User: What is the target?

Reply: It is an HPF/RaiA family ribosome-associated protein from Shimia thalassica, or possibly one domain of it. The site is a face of strands with the loops beside it.

User: The binder is a 74-residue minibinder, and these are the sequences.

Target: MNIQKEISMHIEVSTDNSIEGSEALNSLIRGLVVSELARLDYHLTRIEVHLSKARSASTGQEEMHCVIEGRLKGRKPVVANDTATTLEKAAKGAAGKLKSSLDSTLGKLSDNR

Starting binder: MSRPERELERYSSENAIRQLREKYDELERLLRRERSPVVRAQIASVMKQIAILMKILARWIAELAREEEEEEEQ

Backbone model:
């Protein structure tokens, strides 16, 4: 139990039937998302990460999909997604896209100060 | 958020849900006709992502409705 880490934002990782879920996977993905979004944690109240996979019809290769939602206090949630060859890359890519969207949103808020 | 801004956001979000539902229904029809297991899995994957987006938007609309209700109680 990791009670000494108080993270202001709640991160939930979920997988669909295509992926065998585990606490090890959840912890790894959570760590990647925290690393990408740590600077923005005062603005985020909750993050939901949705992982899935499907085989590409055109290449025959497995594609890993990540949809990530970032909930802001009192503002519209921000959503991003990515597809990659591994779940880790898809999650990191989606989190990076989410960060970029949040930076744009927060930049507008800074202009109001 | 001002009341006019909240109303515009609610309208826009409801319109987005309708468009996503239309796409979801279209993909469901394609899924029924598709015989390739790989293509079927890809269609199903996109449908799952759309469902997630619709759920997120519905939650946001509910939030906007709750915020409006709180203001009316003032």
């Amino acid at each position: 139990m990791n009670i000494q880490k108080e993270i202001s934002m709640h991160i939930e990782v979920s997988t669909d039937n295509s992926i065998e879920g585990s606490e090890a996977l959840n912890s790894l993905i959570r760590g990647l998302v925290v690393s990408e979004l740590a600077r923005l944690d005062y603005h985020l109240t909750r993050i939901e990460v949705h992982l899935s996979k499907a085989r590409s019809a055109s290449t025959g290769q497995e594609e890993m999909h990540c949809v990530i939602e970032g909930r802001l206090k009192g503002r519209k949630p921000v959503v991003a997604n990515d597809t990659a060859t591994t779940l880790e890359k898809a999650a990191k890519g989606a989190a990076g896209k989410l960060k970029s969207s949040l930076d744009s949103t927060l930049g507008k808020l800074s202009d109001n100060r | 958020m001002s009341r006019p801004e909240r109303e515009l956001e609610r309208y826009s979000s409801e319109n987005a849900i309708r468009q996503l539902r239309e796409k979801y229904d279209e993909l469901e029809r394609l899924l029924r006709r598709e015989r390739s297991p790989v293509v079927r899995a890809q269609i199903a994957s996109v449908m799952k992502q759309i469902a997630i987006l619709m759920k997120i938007l519905a939650r946001w609309i509910a939030e906007l409705a709750r915020e409006e209700e709180e203001e009316e109680e003032q």

How do they meet?

Reply: The binder's second helix lies across strand residues of the target, including H50, E69, R71 and V79. It reaches target R55 to A57 at one end and the G74 to P77 loop at the other. The first helix also meets that loop, at K76. All structures and effects described here come from computational prediction, and none is confirmed by experiment.

User: What does I56K/W60E do to the starting binder?

Reply: It is expected to reduce affinity. Binder I56 rests on target E69, P77 and V79, and W60 covers R75, K76 and P77. The variant has no reliable placement. Although the new charges look complementary to the target's, losing so much nonpolar surface probably costs more than they offer.

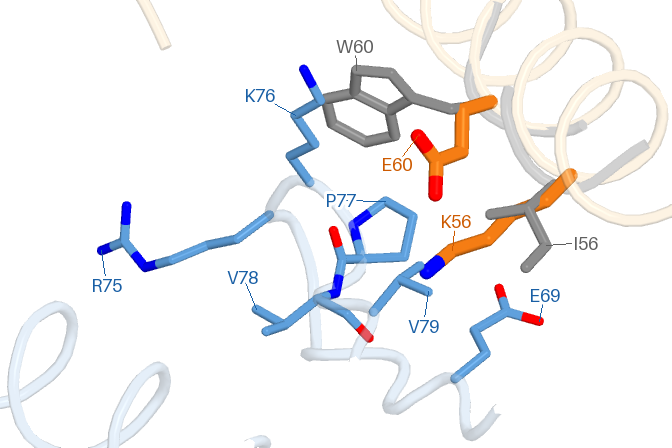
I56K/W60E overlaid on the earlier pose near target E69 and R75 to V79, with old side chains gray, new ones orange and target residues blue. These views use one predicted model apiece and draw its polar contacts as dashes; the discussion ignores those that don't recur across predictions.

User: What about V38A/Q49I?

Reply: The calculation sees essentially no difference. On the second helix, V38 sits against target R55 and A57, which alanine only grazes. Meanwhile I49 settles onto target V67, where glutamine made little contact. A small loss may offset a small gain, and the starting sequence remains the working design.

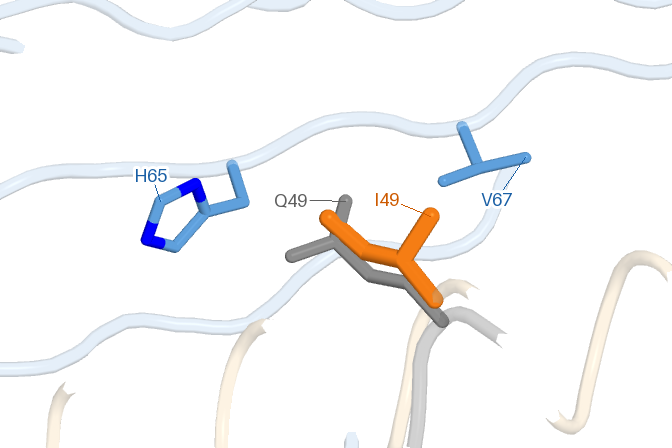
Q49I beside target H65 and V67.

User: And E9W/I52Q?

Reply: This pair underperforms in silico. E9, on the first helix, forms a salt bridge with target K76, and I52, on the second, lies against target H50. The substitutions remove that charge pair and make a nonpolar contact polar. The resulting pose is uncertain, and either change could be responsible.

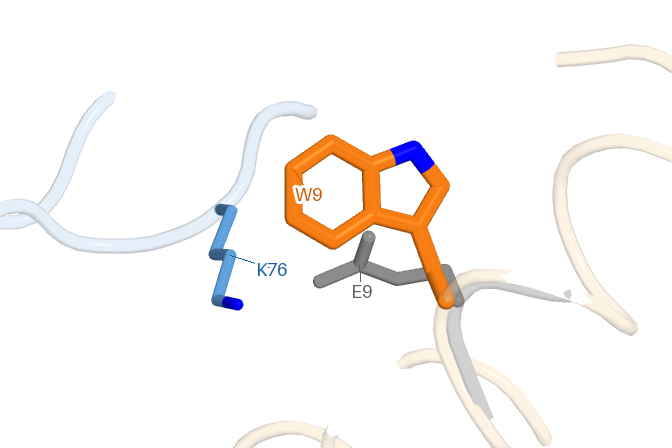
E9W overlaid on the earlier pose, next to target K76.

User: How does I56Y fare alone?

Reply: It is disfavored by the calculation. Isoleucine fits among target E69, P77 and V79, whereas tyrosine yields no dependable pose. With lysine also part of an unfavorable pair, I infer that this spot suits a compact nonpolar side chain.

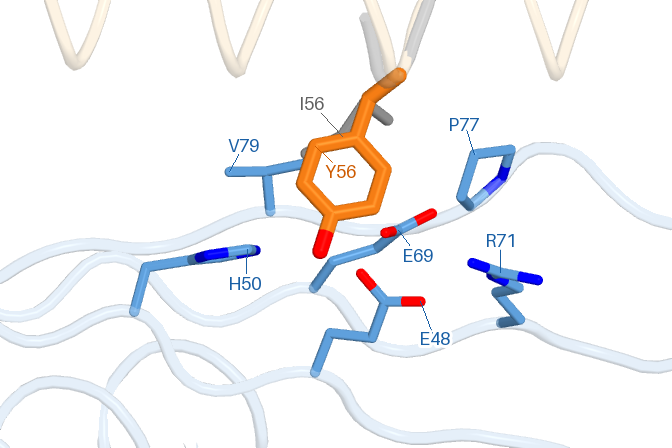
I56Y overlaid on the earlier pose, near target H50, E69, P77 and V79.

User: What happens with V39Y/R59Q?

Reply: The variant is expected to be a weaker binder. Binder V39 only brushes target A57, but R59 makes a salt bridge with target E69 and lies against R71, despite their like charges. Glutamine cannot keep that bridge. Still, the new placement is unreliable, and the bulky tyrosine may share the blame.

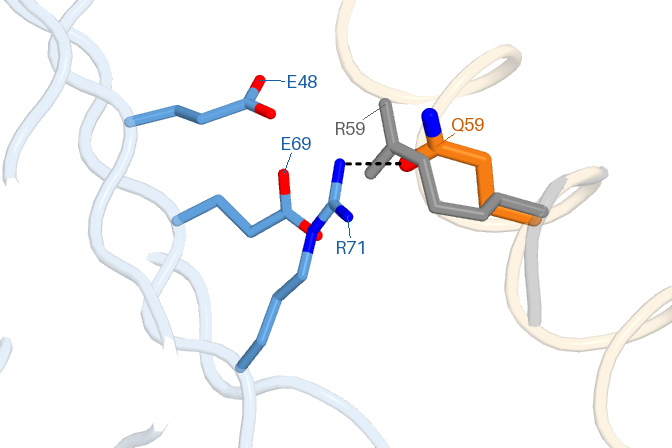
R59Q near target E48, E69 and R71.

User: Does V38Q/Q42H change anything?

Reply: By the score it is about level with the working design, which stays as it is. Q38 keeps valine's contact with target R55 but loses A57. Binder Q42 lies on target S56 and hydrogen bonds to the backbone of A57, while histidine simply rests against A57. That hydrogen bond seems dispensable, at least in this pairing.

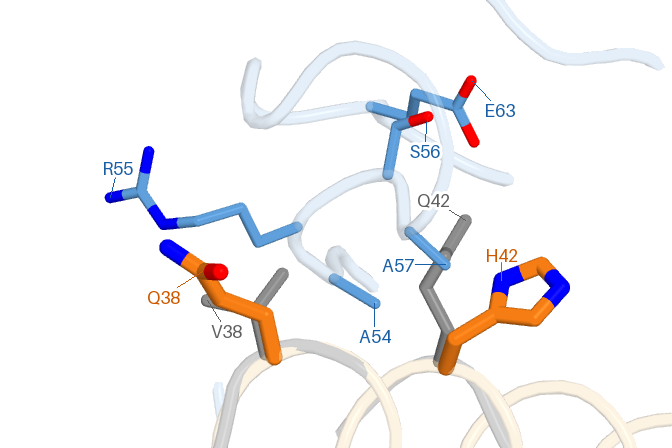
V38Q/Q42H alongside target A54 to A57 and E63.

User: What about R59Y?

Reply: R59Y is inferior by the score. Tyrosine could in principle stack on target R71, but it has no positive charge for target E69, and no convincing pose emerges. This lone substitution shows that arginine matters to the prediction, plausibly through its salt bridge.

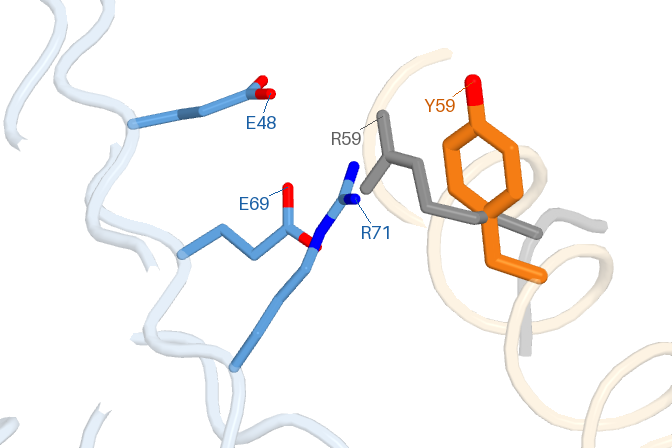
R59Y near target E48, E69 and R71.

User: And Q42N/R59W?

Reply: The pair is expected to reduce affinity. Asparagine shortens the side chain that reaches target S56 and A57, and tryptophan gives up the charge pairing with target E69. The complex is too uncertain to show new contacts. The result fits the other changes at binder position 59, though N42 may contribute.

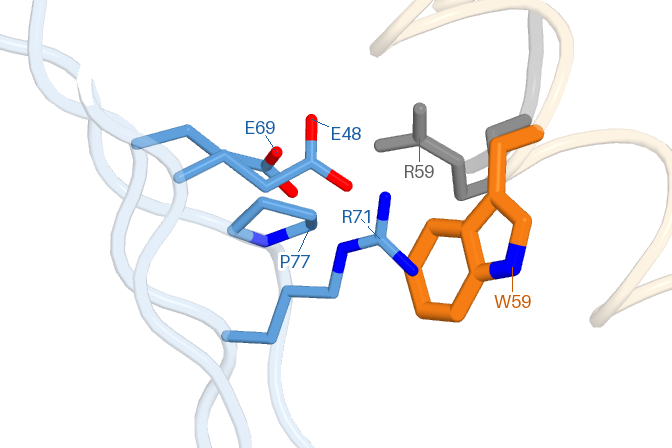
R59W among target E48, E69, R71 and P77.

User: What does A16D do?

Reply: It is expected to enhance affinity. Binder A16, on the first helix, has no lasting contact with the target, whereas aspartate forms a salt bridge with target K76. That lysine already pairs with binder E9, so the gain likely comes from giving it another acidic partner. A16D joins the working design.

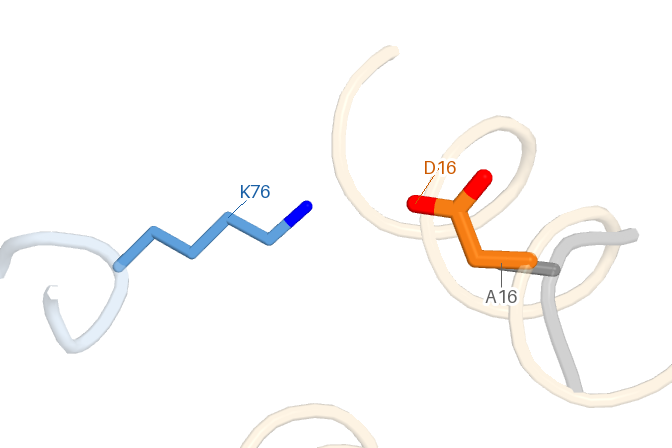
A16D next to target K76.

User: With that in place, how does K48H/Q49R do?

Reply: It outperforms the working design in silico and is carried forward. Binder K48 has a salt bridge with the target's own D16 and, in the current model, a hydrogen bond to target N17. Histidine loses both but still touches the aspartate. Binder Q49 now lies on target H65 and V67, and arginine keeps those contacts while adding a hydrogen bond to H65. That bond may explain the gain, but this step cannot separate the substitutions.

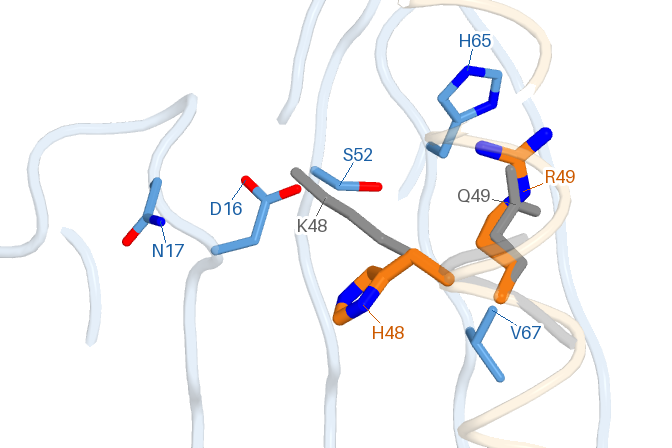
K48H/Q49R with target D16, N17, S52, H65 and V67.

User: What about R59E/E63Y?

Reply: This is expected to be a much weaker binder. Glutamate at binder position 59 could attract target R71, but it also puts a negative charge where arginine paired with target E69, so repulsion is a likely cause. Binder E63, farther along the helix, has no regular target contact, and with no trustworthy pose the tyrosine's role is unknown.

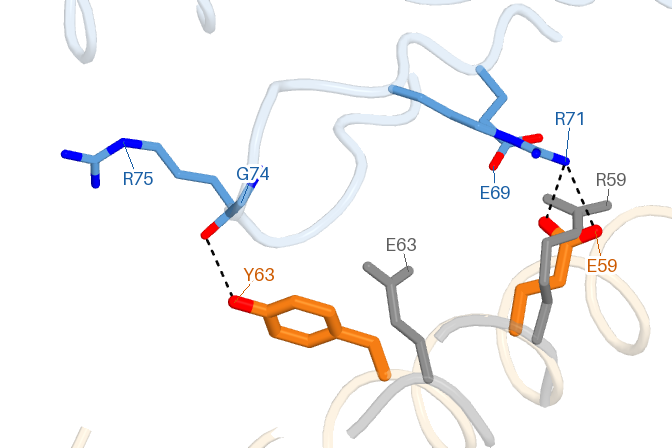
R59E/E63Y near target E69, R71, G74 and R75.

User: How does W60I compare?

Reply: It is strongly disfavored by the calculation. Binder W60 spreads over the target loop from G74 to P77, and with isoleucine the binder has no settled placement. Being nonpolar is evidently not enough here. The loop probably needs the broad, flat indole ring, which would also fit the earlier result involving glutamate.

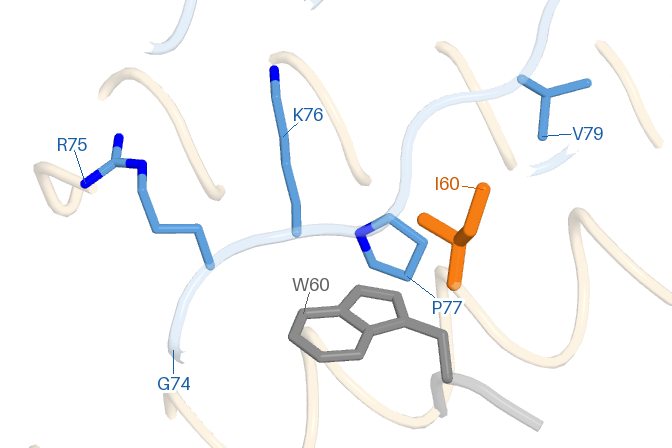
W60I beside target G74 to P77 and V79.

User: And E9W/Q42T?

Reply: It underperforms by a wide margin in silico. Tryptophan removes binder E9's salt bridge with target K76, and threonine may be too short to reach target S56 and A57 as glutamine does. No reliable pose results. Opposite ends of the interface change together, so the loss cannot be assigned to either.

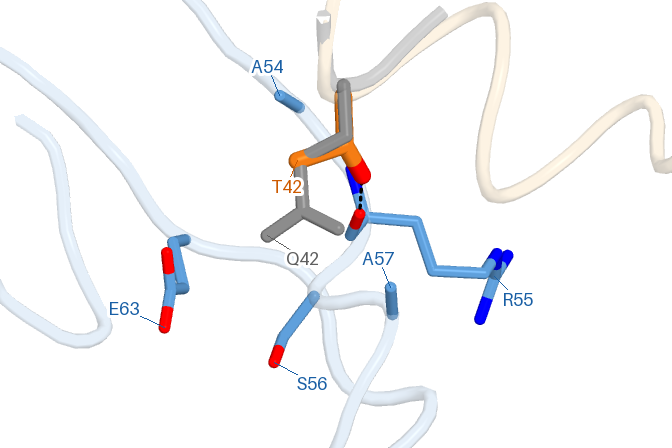
Q42T near target A54 to A57 and E63.

User: What comes of L53I/I56K?

Reply: The pair is far inferior by the score, and the binder adopts a different pose. There, I53 presses on target E69 and V79, whereas leucine only skimmed V67 and V79. K56 forms a salt bridge with target E69 and still touches P77, but it loses V79 and comes close to the positive R71. A new salt bridge need not mean a better design, and here it may not repay the lost nonpolar fit.

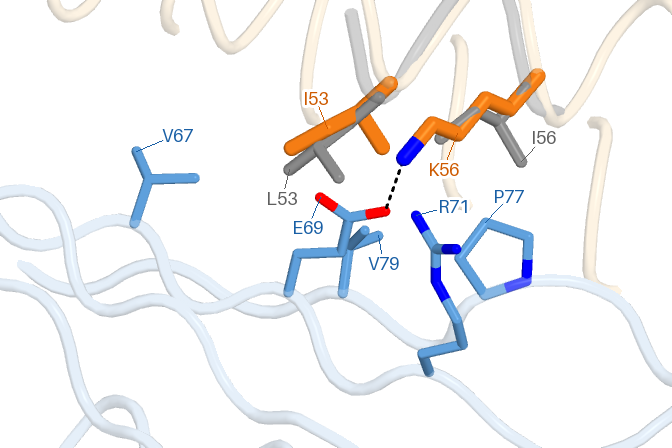
L53I/I56K with the old binder overlaid on the new pose, near target V67, E69, R71, P77 and V79.

User: What about E9Y/Q42L?

Reply: It is expected to reduce affinity sharply. Tyrosine cannot keep binder E9's charge pairing with target K76, and leucine cannot hydrogen bond to the backbone of target A57. The pose is again unresolved. Since H42 was tolerated without that bond, losing E9 is a reasonable suspect, although it is never changed alone.

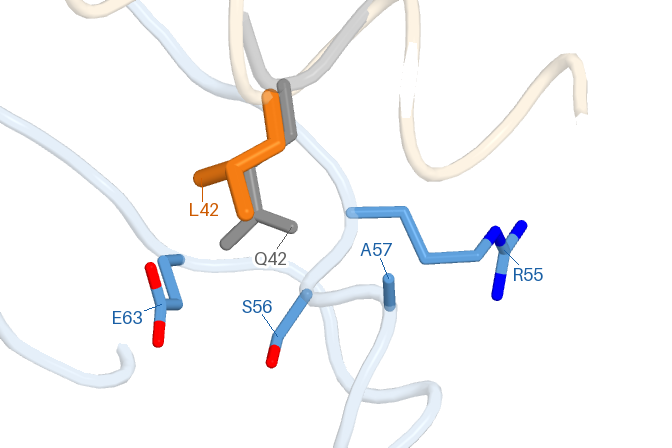
Q42L overlaid on the earlier pose, near target R55 to A57 and E63.

User: How does A41G/E69A fare?

Reply: The calculation favors it, and both substitutions enter the working design. Both lie on the second helix. Binder position 41 hardly touches target A54 as either alanine or glycine, and binder position 69 stays clear of the target throughout. The contacts do not explain this gain.

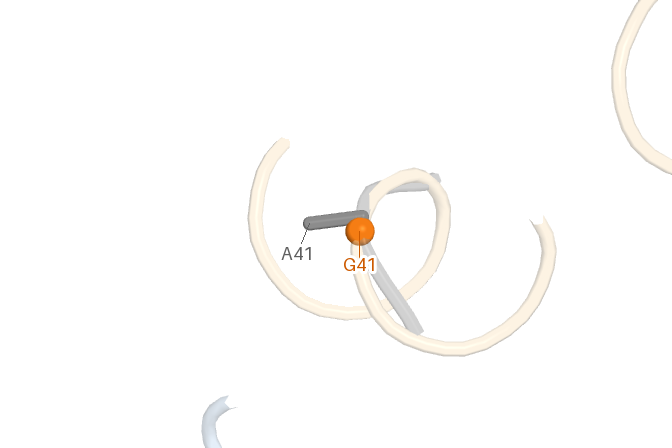
Close-up of A41G, with no target residue near enough to draw.

User: And I17V/E73R?

Reply: Predicted affinity is about unchanged, so the pair is not kept. Binder position 17, on the first helix, and position 73, at the end of the second, make no persistent target contact before or after.

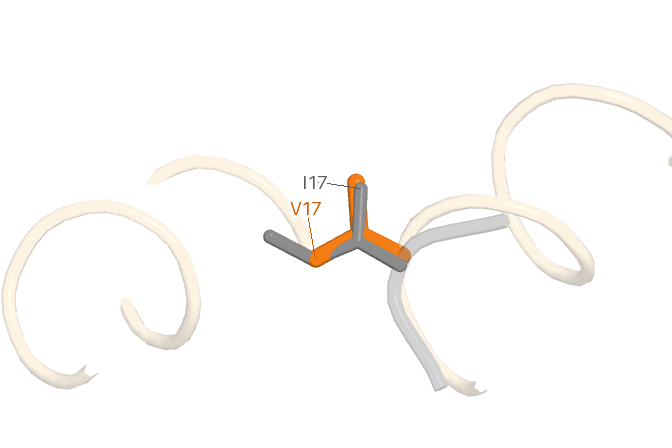
Close-up of I17V, with no target residue near enough to draw.

User: Which design is best overall?

Reply: It is the one carrying A16D/A41G/K48H/Q49R/E69A. It is far superior to the start by the score, and its interface is predicted with confidence.

Final binder: MSRPERELERYSSENDIRQLREKYDELERLLRRERSPVVRGQIASVMHRIAILMKILARWIAELAREEAEEEEQ

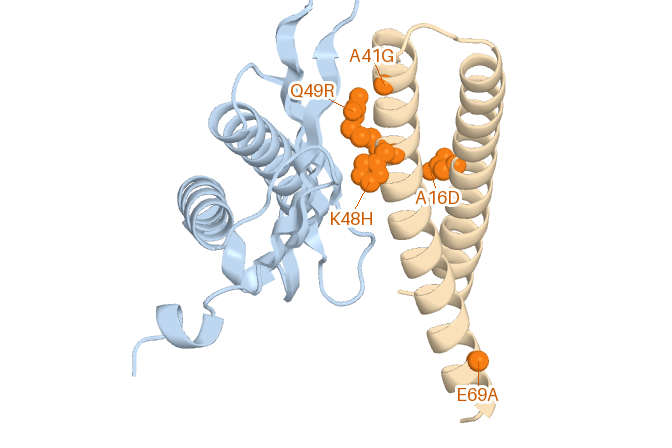
The whole final complex, with the target pale blue, the binder pale orange and side chains that differ from the start as orange spheres.

User: So what does this target want from a binder?

Reply: The predictions favor a compact nonpolar residue at binder position 56, against target P77 and V79, arginine at 59 to pair with target E69, and tryptophan at 60 to cover the loop around R75 to P77. Each of these preferences is backed by a lone substitution.

They also favor acidic residues facing target K76, with direct support for binder D16 and indirect support for E9. Binder R49, on target H65 and V67, is favored together with H48. Binder I52 on target H50 is worth keeping, though it is never tested alone. The end near target R55 to A57 looks more forgiving, accepting alanine or glutamine at binder position 38 and histidine at 42 in the pairs tried.

The calculations argue against tyrosine or lysine at binder position 56, a smaller side chain at 60, and giving up the positive charge at 59. They also disfavor combinations that put an aromatic residue in place of binder E9, or asparagine, threonine or leucine in place of Q42.